Researcher: The target is an XRE family transcriptional regulator from Cyanophyceae.

Target sequence: MDMLLERKPLIRWKLRELMARKRVSIRKLAELTGMHRNSINHLRDFDVLPQVGAETLEKLCRALQCTPSDLIEYIPEPEEEQI

Starting binder: SENERLRRALEMMLDMMQEMQRILRRVHRNELSREERERIAEIFESAFVRISKGLEPAFRELFEKIVRNFYRLLEEERD

The two are predicted to dock like this:
């Protein structure tokens, strides 16, 4: 595949990864944030920064006891996720 | 209120990050001249200064990293 596609910069959305790492279920995160489970499930399915508002981002960071950098990351050029 | 200002700054940061993604797609498609990229950098630098002053430290640190990488990519493109 074209190397240009691999170098396309993207702002990564890491909610799924973070929930898995912290062992927080959709149900638990909905409880902690006061958000509907459907909303949590929807946001979890993105790999690139979705349309997300400030209130939602703040709630997620507070509930997961994380920094914004744990949820949002600029994707650098390739190979950075490997050992 | 202070809470409303903080939330507004975060909203503006999120909007700017979405715009940076759109612009970088145009850069990758070679749709922007050197002059256009320089103009974009000036506009975003001004916006960055205004927005970052209203952000909590954790969000400011994130925003700085993303904006720095954005400027690097704007400068790296070759004709």
């Amino acid at each position: 595949m074209d190397m240009l596609l691999e170098r396309k910069p993207l702002i990564r959305w890491k909610l799924r990864e973070l929930m898995a790492r912290k062992r927080v279920s959709i149900r638990k995160l909905a409880e902690l944030t006061g958000m509907h489970r459907n909303s949590i499930n929807h946001l979890r399915d993105f790999d690139v920064l979705p349309q997300v508002g400030a209130e939602t981002l703040e709630k997620l960071c507070r509930a997961l006891q994380c920094t914004p950098s744990d949820l949002i990351e600029y994707i650098p050029e390739p190979e950075e996720e490997q050992i | 209120s202070e809470n409303e200002r903080l939330r507004r700054a975060l909203e503006m940061m999120l909007d700017m990050m979405q715009e940076m993604q759109r612009i970088l797609r145009r850069v990758h498609r070679n749709e922007l001249s050197r002059e256009e990229r320089e103009r974009i950098a000036e506009i975003f630098e001004s916006a960055f200064v205004r927005i970052s002053k209203g952000l909590e430290p954790a969000f400011r640190e994130l925003f700085e990293k993303i904006v720095r990488n954005f400027y690097r990519l704007l400068e790296e493109e070759r004709d």

All structures and binding changes here are computed, not measured in the lab.

Is binder Arg25 to Tyr, with His28 to Tyr, good or bad for binding?

Modeller: Neither, as predicted, so the starting design remains the parent. Arg25 has no steady contact, whereas Tyr25 rests on target Leu5 and Leu10. But His28 lies against target Lys8, which Tyr28 only grazes. The pose shifts, and gains and losses may cancel.

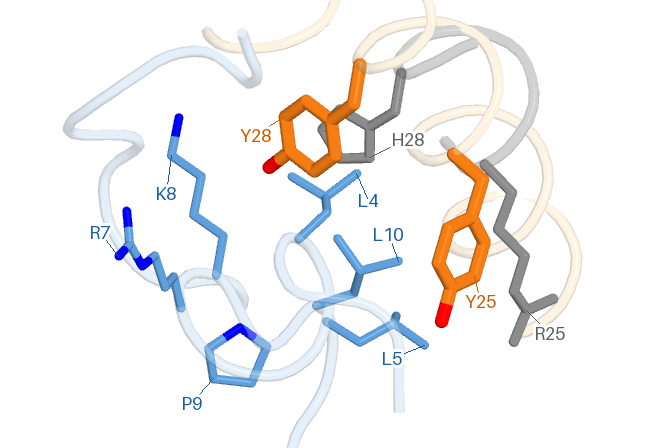
Binder Arg25 to Tyr and His28 to Tyr near target Leu5, Lys8 and Leu10, with old side chains gray, new ones orange and target residues blue. Dashes in these pictures mark polar contacts in a single prediction; the discussion ignores those that don't recur across predictions.

Researcher: How do you rate Glu77 to Ala?

Modeller: Beneficial in the prediction, and this becomes the parent. Neither side chain at this loop position holds a target contact, so the cause is unclear. Elsewhere, binder Gln18 now meets target Gln51, and binder Ile66 meets target Tyr74.

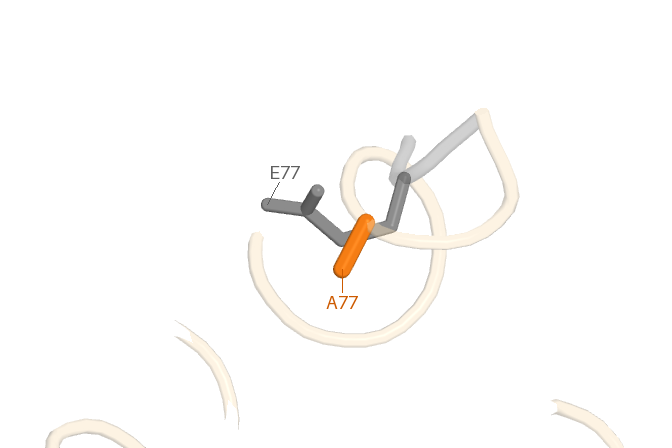
Binder Glu77 to Ala, with no target residue close enough to draw.

Researcher: Does Leu62 to Phe compromise recognition?

Modeller: Yes, predicted recognition suffers badly, and we keep the parent. Leu62, in helix 3, sits against target Pro68 and Ile72. Phe also reaches target Ser69, but binder Ala58 loses target Pro68 and binder Ile66 loses target Ile11. The ring may be too bulky for its neighbours to stay seated.

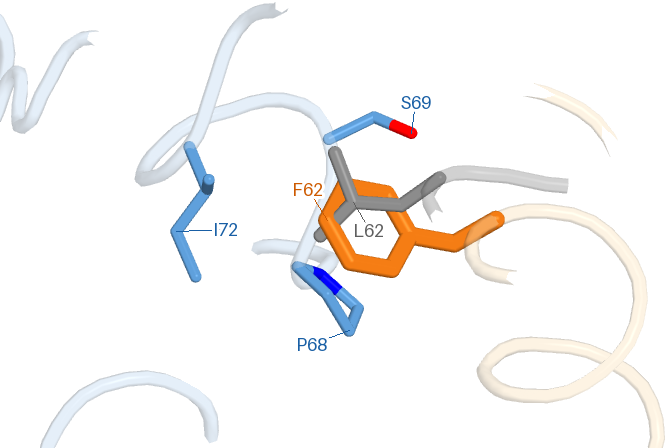
Binder Leu62 to Phe beside target Pro68, Ser69 and Ile72.

Researcher: Does Leu62 to Glu, with Glu76 to Ser, enhance binding?

Modeller: No, it sharply reduces predicted binding and is discarded. Glu62 trades target Pro68 and Ile72 for Ser69, and binder Ala58 and Phe59 lose hydrophobic contacts. Position 76 has no steady partner either way, so I suspect the charge placed on a nonpolar patch.

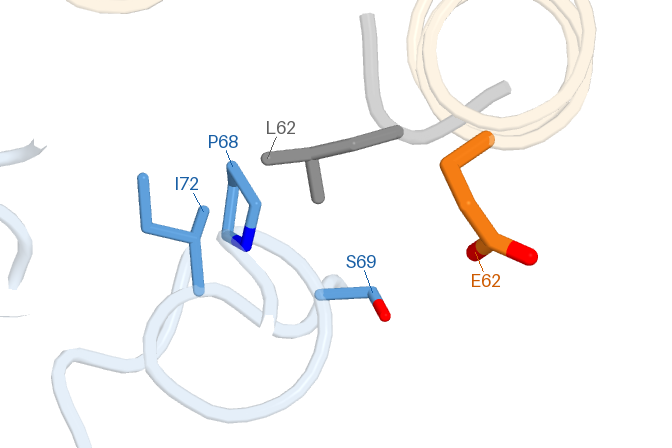
Binder Leu62 to Glu beside target Pro68, Ser69 and Ile72.

Researcher: Good or bad: Gln18 to Asn together with Leu62 to Phe?

Modeller: Very bad in the model, so the parent stays. Gln18, in helix 1, hydrogen bonds to the backbone of target Leu49 and Pro50, but the variant has no reliable placement to compare. Phe62 alone already does badly, so this says little about Asn18.

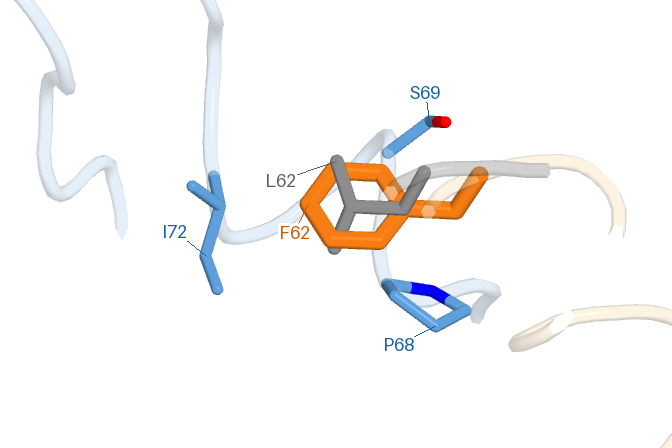
Binder Leu62 to Phe with target Pro68, Ser69 and Ile72.

Researcher: Rate Gln21 to Ile.

Modeller: Neutral, by the prediction, and not adopted. Gln21, in helix 1, leans on target Ile11. Ile keeps that contact and adds target Val48, but the extra hydrophobic contact brings no evident benefit.

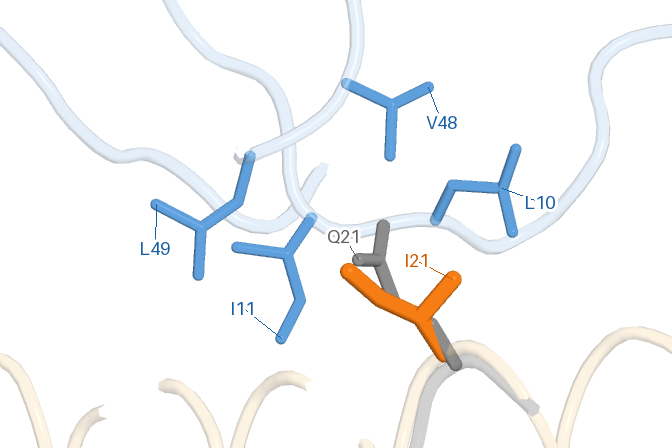
Binder Gln21 to Ile near target Ile11 and Val48.

Researcher: Do Gln21 to Asn and Phe59 to Tyr compromise recognition?

Modeller: No, predicted recognition improves, and both enter the parent. The shorter Asn21 rests on target Leu10 as well as Ile11 and hydrogen bonds to Ile11's backbone. Tyr59, like Phe, covers target Leu57 and Pro68. Binder Met20 gains target Ile11, and binder His28 bonds to the backbone of target Pro9, though binder Gln18 loses target Gln51. Helix 1 may fit more snugly, but neither substitution can take sole credit.

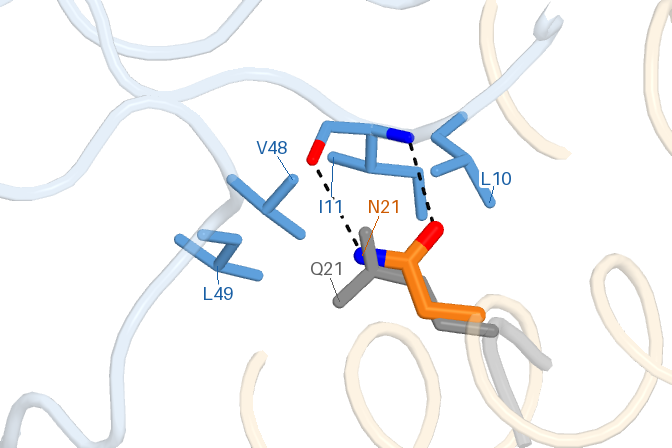
Binder Gln21 to Asn beside target Leu10 and Ile11.

Researcher: Does Asn69 to Gln enhance binding?

Modeller: No, predicted binding is essentially unaltered, and the parent stands. Both amides lie against target Tyr74 from helix 3, so the extra length seems tolerated, although binder Met17 loses target Ile72.

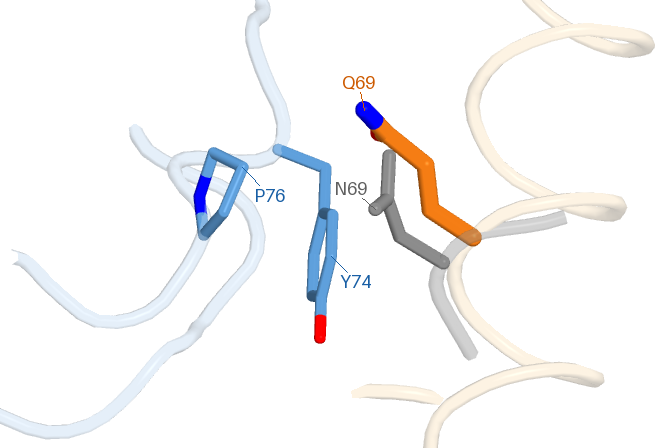
Binder Asn69 to Gln beside target Tyr74.

Researcher: Is Glu76 to Lys good or bad?

Modeller: Neither, computationally, so Glu stays. In the starting design it lies near the like charge of target Glu77, but here neither Glu nor Lys has a steady contact, and reversing the charge yields no salt bridge.

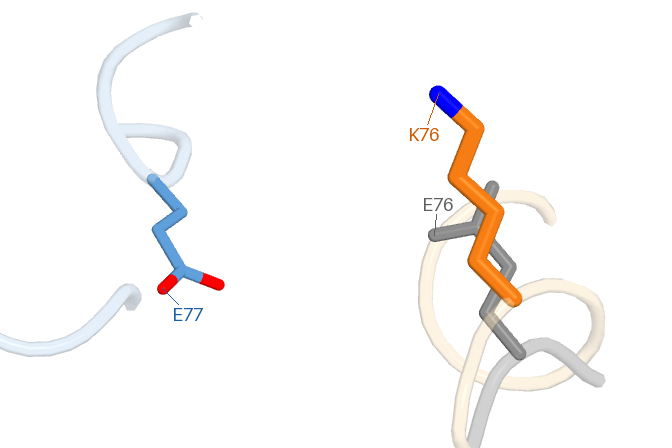
Binder Glu76 to Lys near target Glu77.

Researcher: Rate Leu24 to Glu combined with Leu62 to Asn.

Modeller: Very harmful in the prediction, and neither is kept. Glu24 still touches target Leu10, though it puts a charge against a hydrophobic side chain. Asn62 bonds to the backbone of target Ile72 and meets Ser69, but gives up leucine's packing on Pro68 and Ile72. Binder Met20, Asn21 and His28 also lose contacts. Either substitution could contribute.

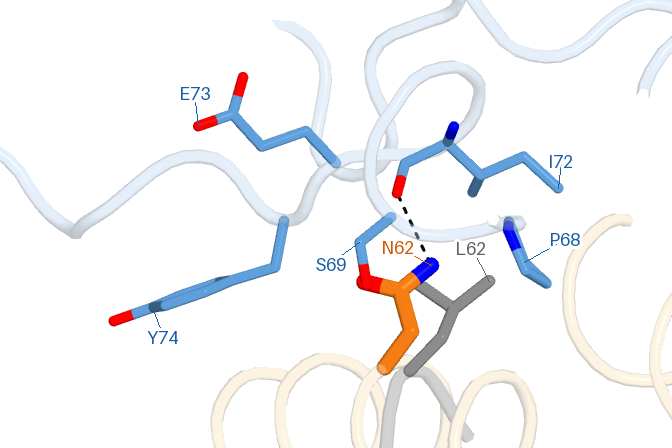
Binder Leu62 to Asn near target Pro68, Ser69 and Ile72.

Researcher: Do Asn21 to Tyr and His28 to Ile compromise recognition?

Modeller: Yes, severely in the model, so the parent is unchanged. Tyr21 leaves target Leu10 and Ile11 for Val48, and Ile28 leaves target Pro9 for Leu5. Their hydrogen bonds to the target backbone vanish, and binder Gln18 and Met20 lose packing. Tyrosine may be too large here, but the effects aren't separated.

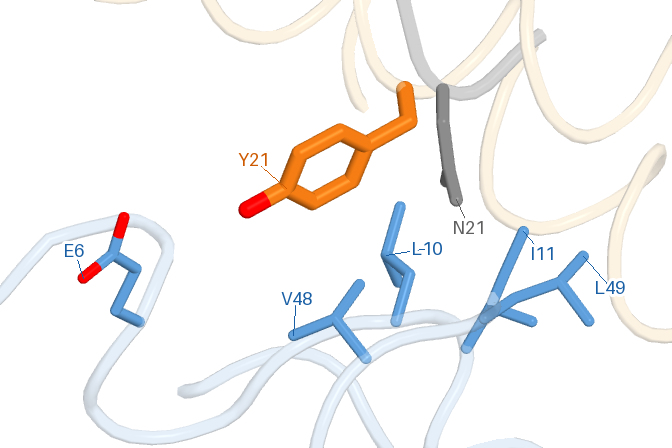
Binder Asn21 to Tyr near target Leu10, Ile11 and Val48.

Researcher: Does Glu11 to Asn enhance binding?

Modeller: No, expected binding is about the same, and Glu stays. Both touch target Ala54 from helix 1. Asn adds a hydrogen bond to that residue's backbone, while binder Leu14 loses contact with it. The negative charge seems dispensable.

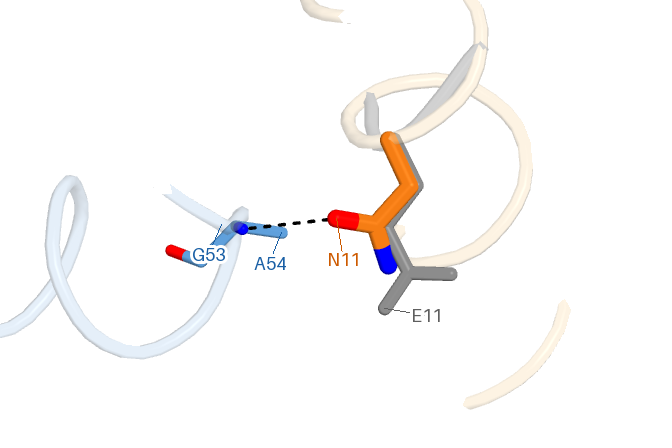
Binder Glu11 to Asn beside target Gly53 and Ala54.

Researcher: Good or bad: Asn21 to Gln with Leu73 to Ala?

Modeller: Neither, as modelled, and we keep the parent. Gln21 still touches target Ile11, swaps Leu10 for Val48, and moves its backbone hydrogen bond from Ile11 to Leu49. Ala73 loses leucine's contact with target Pro9 and only brushes Tyr74. Binder Met20 and His28 lose their earlier gains, so that arrangement appears not to be essential.

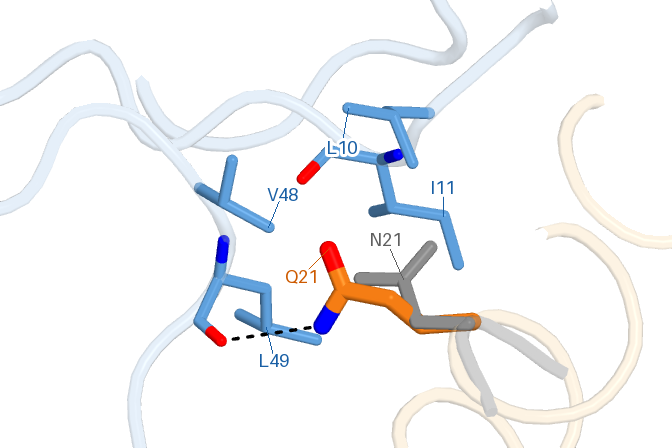
Binder Asn21 to Gln near target Ile11, Val48 and Leu49.

Researcher: Rate Asp15 to Asn.

Modeller: Most likely neutral for predicted binding, so Asp remains. Either side chain just skims target Gln51 from helix 1, which may be why the charge matters little.

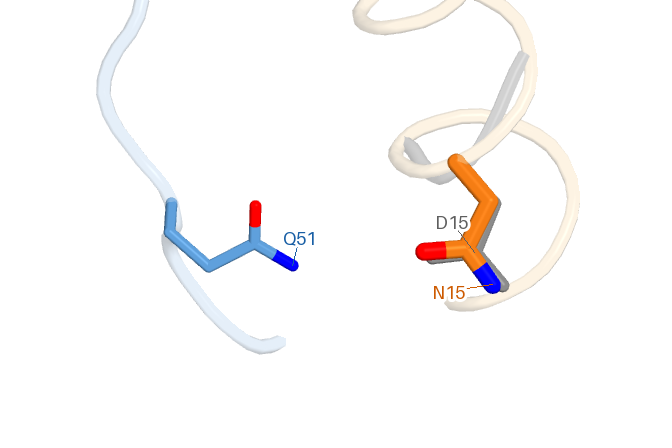
Binder Asp15 to Asn near target Gln51.

Researcher: Do Leu6 to Arg and Gln18 to Asn compromise recognition?

Modeller: No, modelled recognition improves, and this is the new parent. Leu6, early in helix 1, has no steady contact, whereas Arg forms a salt bridge with target Glu58. Asn18 gives up glutamine's backbone bonds to target Leu49 and Pro50 and hardly reaches that loop. The salt bridge is the plausible gain, though Arg6 is not tested alone.

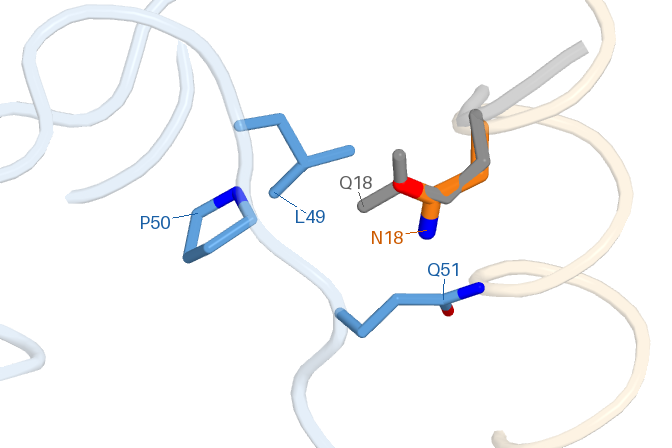
Binder Gln18 to Asn near target Leu49, Pro50 and Gln51.

Researcher: Does Glu11 to Asp enhance binding?

Modeller: No, predicted binding hardly changes, and the parent stays. The shorter Asp loses target Gly53 but preserves the packing and backbone hydrogen bond at target Ala54, which seems to suffice.

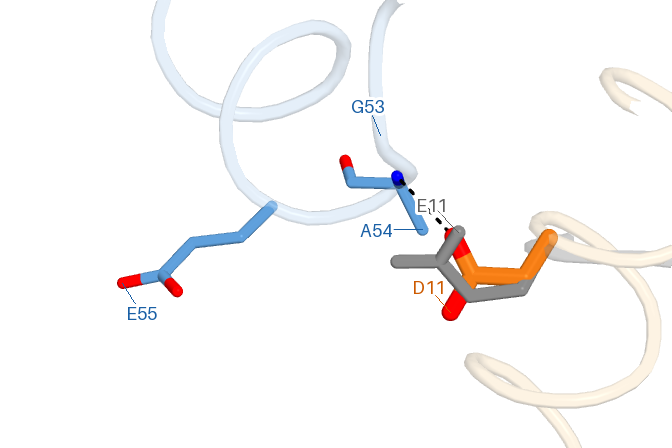
Binder Glu11 to Asp beside target Gly53 and Ala54.

Researcher: Is Glu11 to Asp good or bad when paired with Asn69 to Gln?

Modeller: Neither, in the prediction, so neither is adopted. Asp11 again holds target Ala54, and Gln69 replaces Asn against target Tyr74. These conservative substitutions are as neutral together as they are apart.

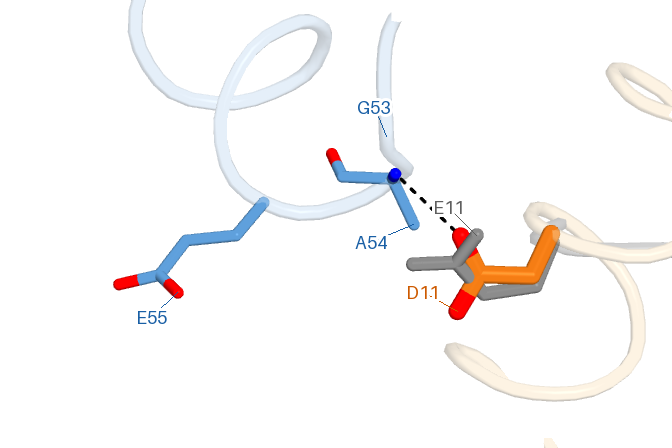
Binder Glu11 to Asp near target Gly53, Ala54 and Glu55.

Researcher: Rate Arg29 to Glu with Leu62 to Tyr.

Modeller: Strongly harmful, as predicted, and the pair is dropped. Glu29 loses only arginine's glancing contact with target Leu5. Tyr62 keeps target Pro68 and Ile72, adding Ser69 and a bond to Ile72's backbone. Yet binder Ala58 loses target Pro68, and binder Tyr59 loses target Leu57. As with Phe, ring bulk is the likely problem.

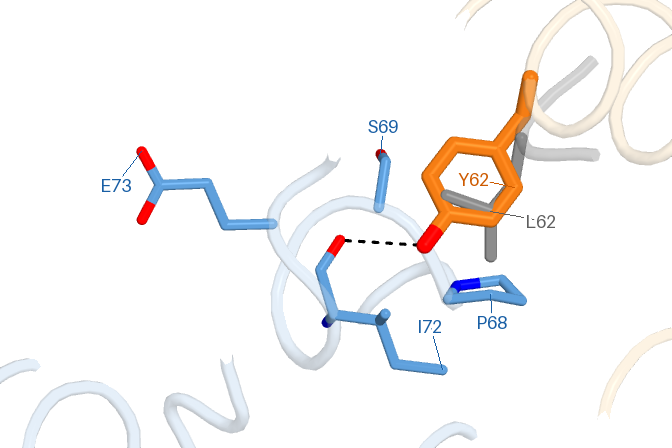
Binder Leu62 to Tyr beside target Pro68, Ser69 and Ile72.

Researcher: Which design is best overall?

Modeller: The one carrying Leu6 to Arg, Gln18 to Asn, Gln21 to Asn, Phe59 to Tyr and Glu77 to Ala. It is predicted to bind far better than the start, with a confidently modelled interface.

Final binder: SENERRRRALEMMLDMMNEMNRILRRVHRNELSREERERIAEIFESAFVRISKGLEPAYRELFEKIVRNFYRLLEEARD

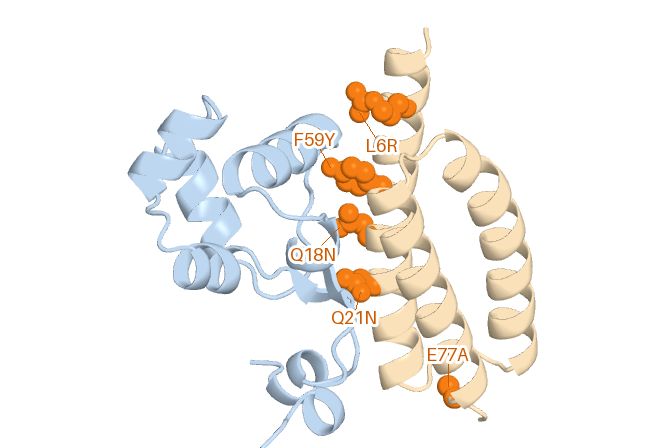
The final complex, with the target pale blue, the binder pale orange and side chains that differ from the start as orange spheres.

Researcher: What does this target want from a binder?

Modeller: The predictions favor a hydrophobic core on helices 1 and 3. Binder Leu10, Leu14 and Met17 cover target Ala54, Leu57, Leu49 and Ile11, although those binder positions are never varied. Binder Ala58, an aromatic at 59 and Leu62 surround target Pro68, while binder Ile66 reaches target Ile11 and Tyr74. Leucine at 62 is the clearest preference, since every variant with an aromatic, acidic or amide replacement fares far worse.

Around that core, the predictions favor binder arginines at 6 and 7 facing target Glu58, and a polar residue at 11 that can bond to the backbone of target Ala54. Binder Asn21 and His28 bond to the backbone of target Ile11 and Pro9. Gln or Ile is also tolerated at 21, but Tyr21 with Ile28 is best avoided. The changes tried at binder positions 15, 69 and 76 make little difference. Above all, avoid side chains that add contacts of their own while unseating their neighbours.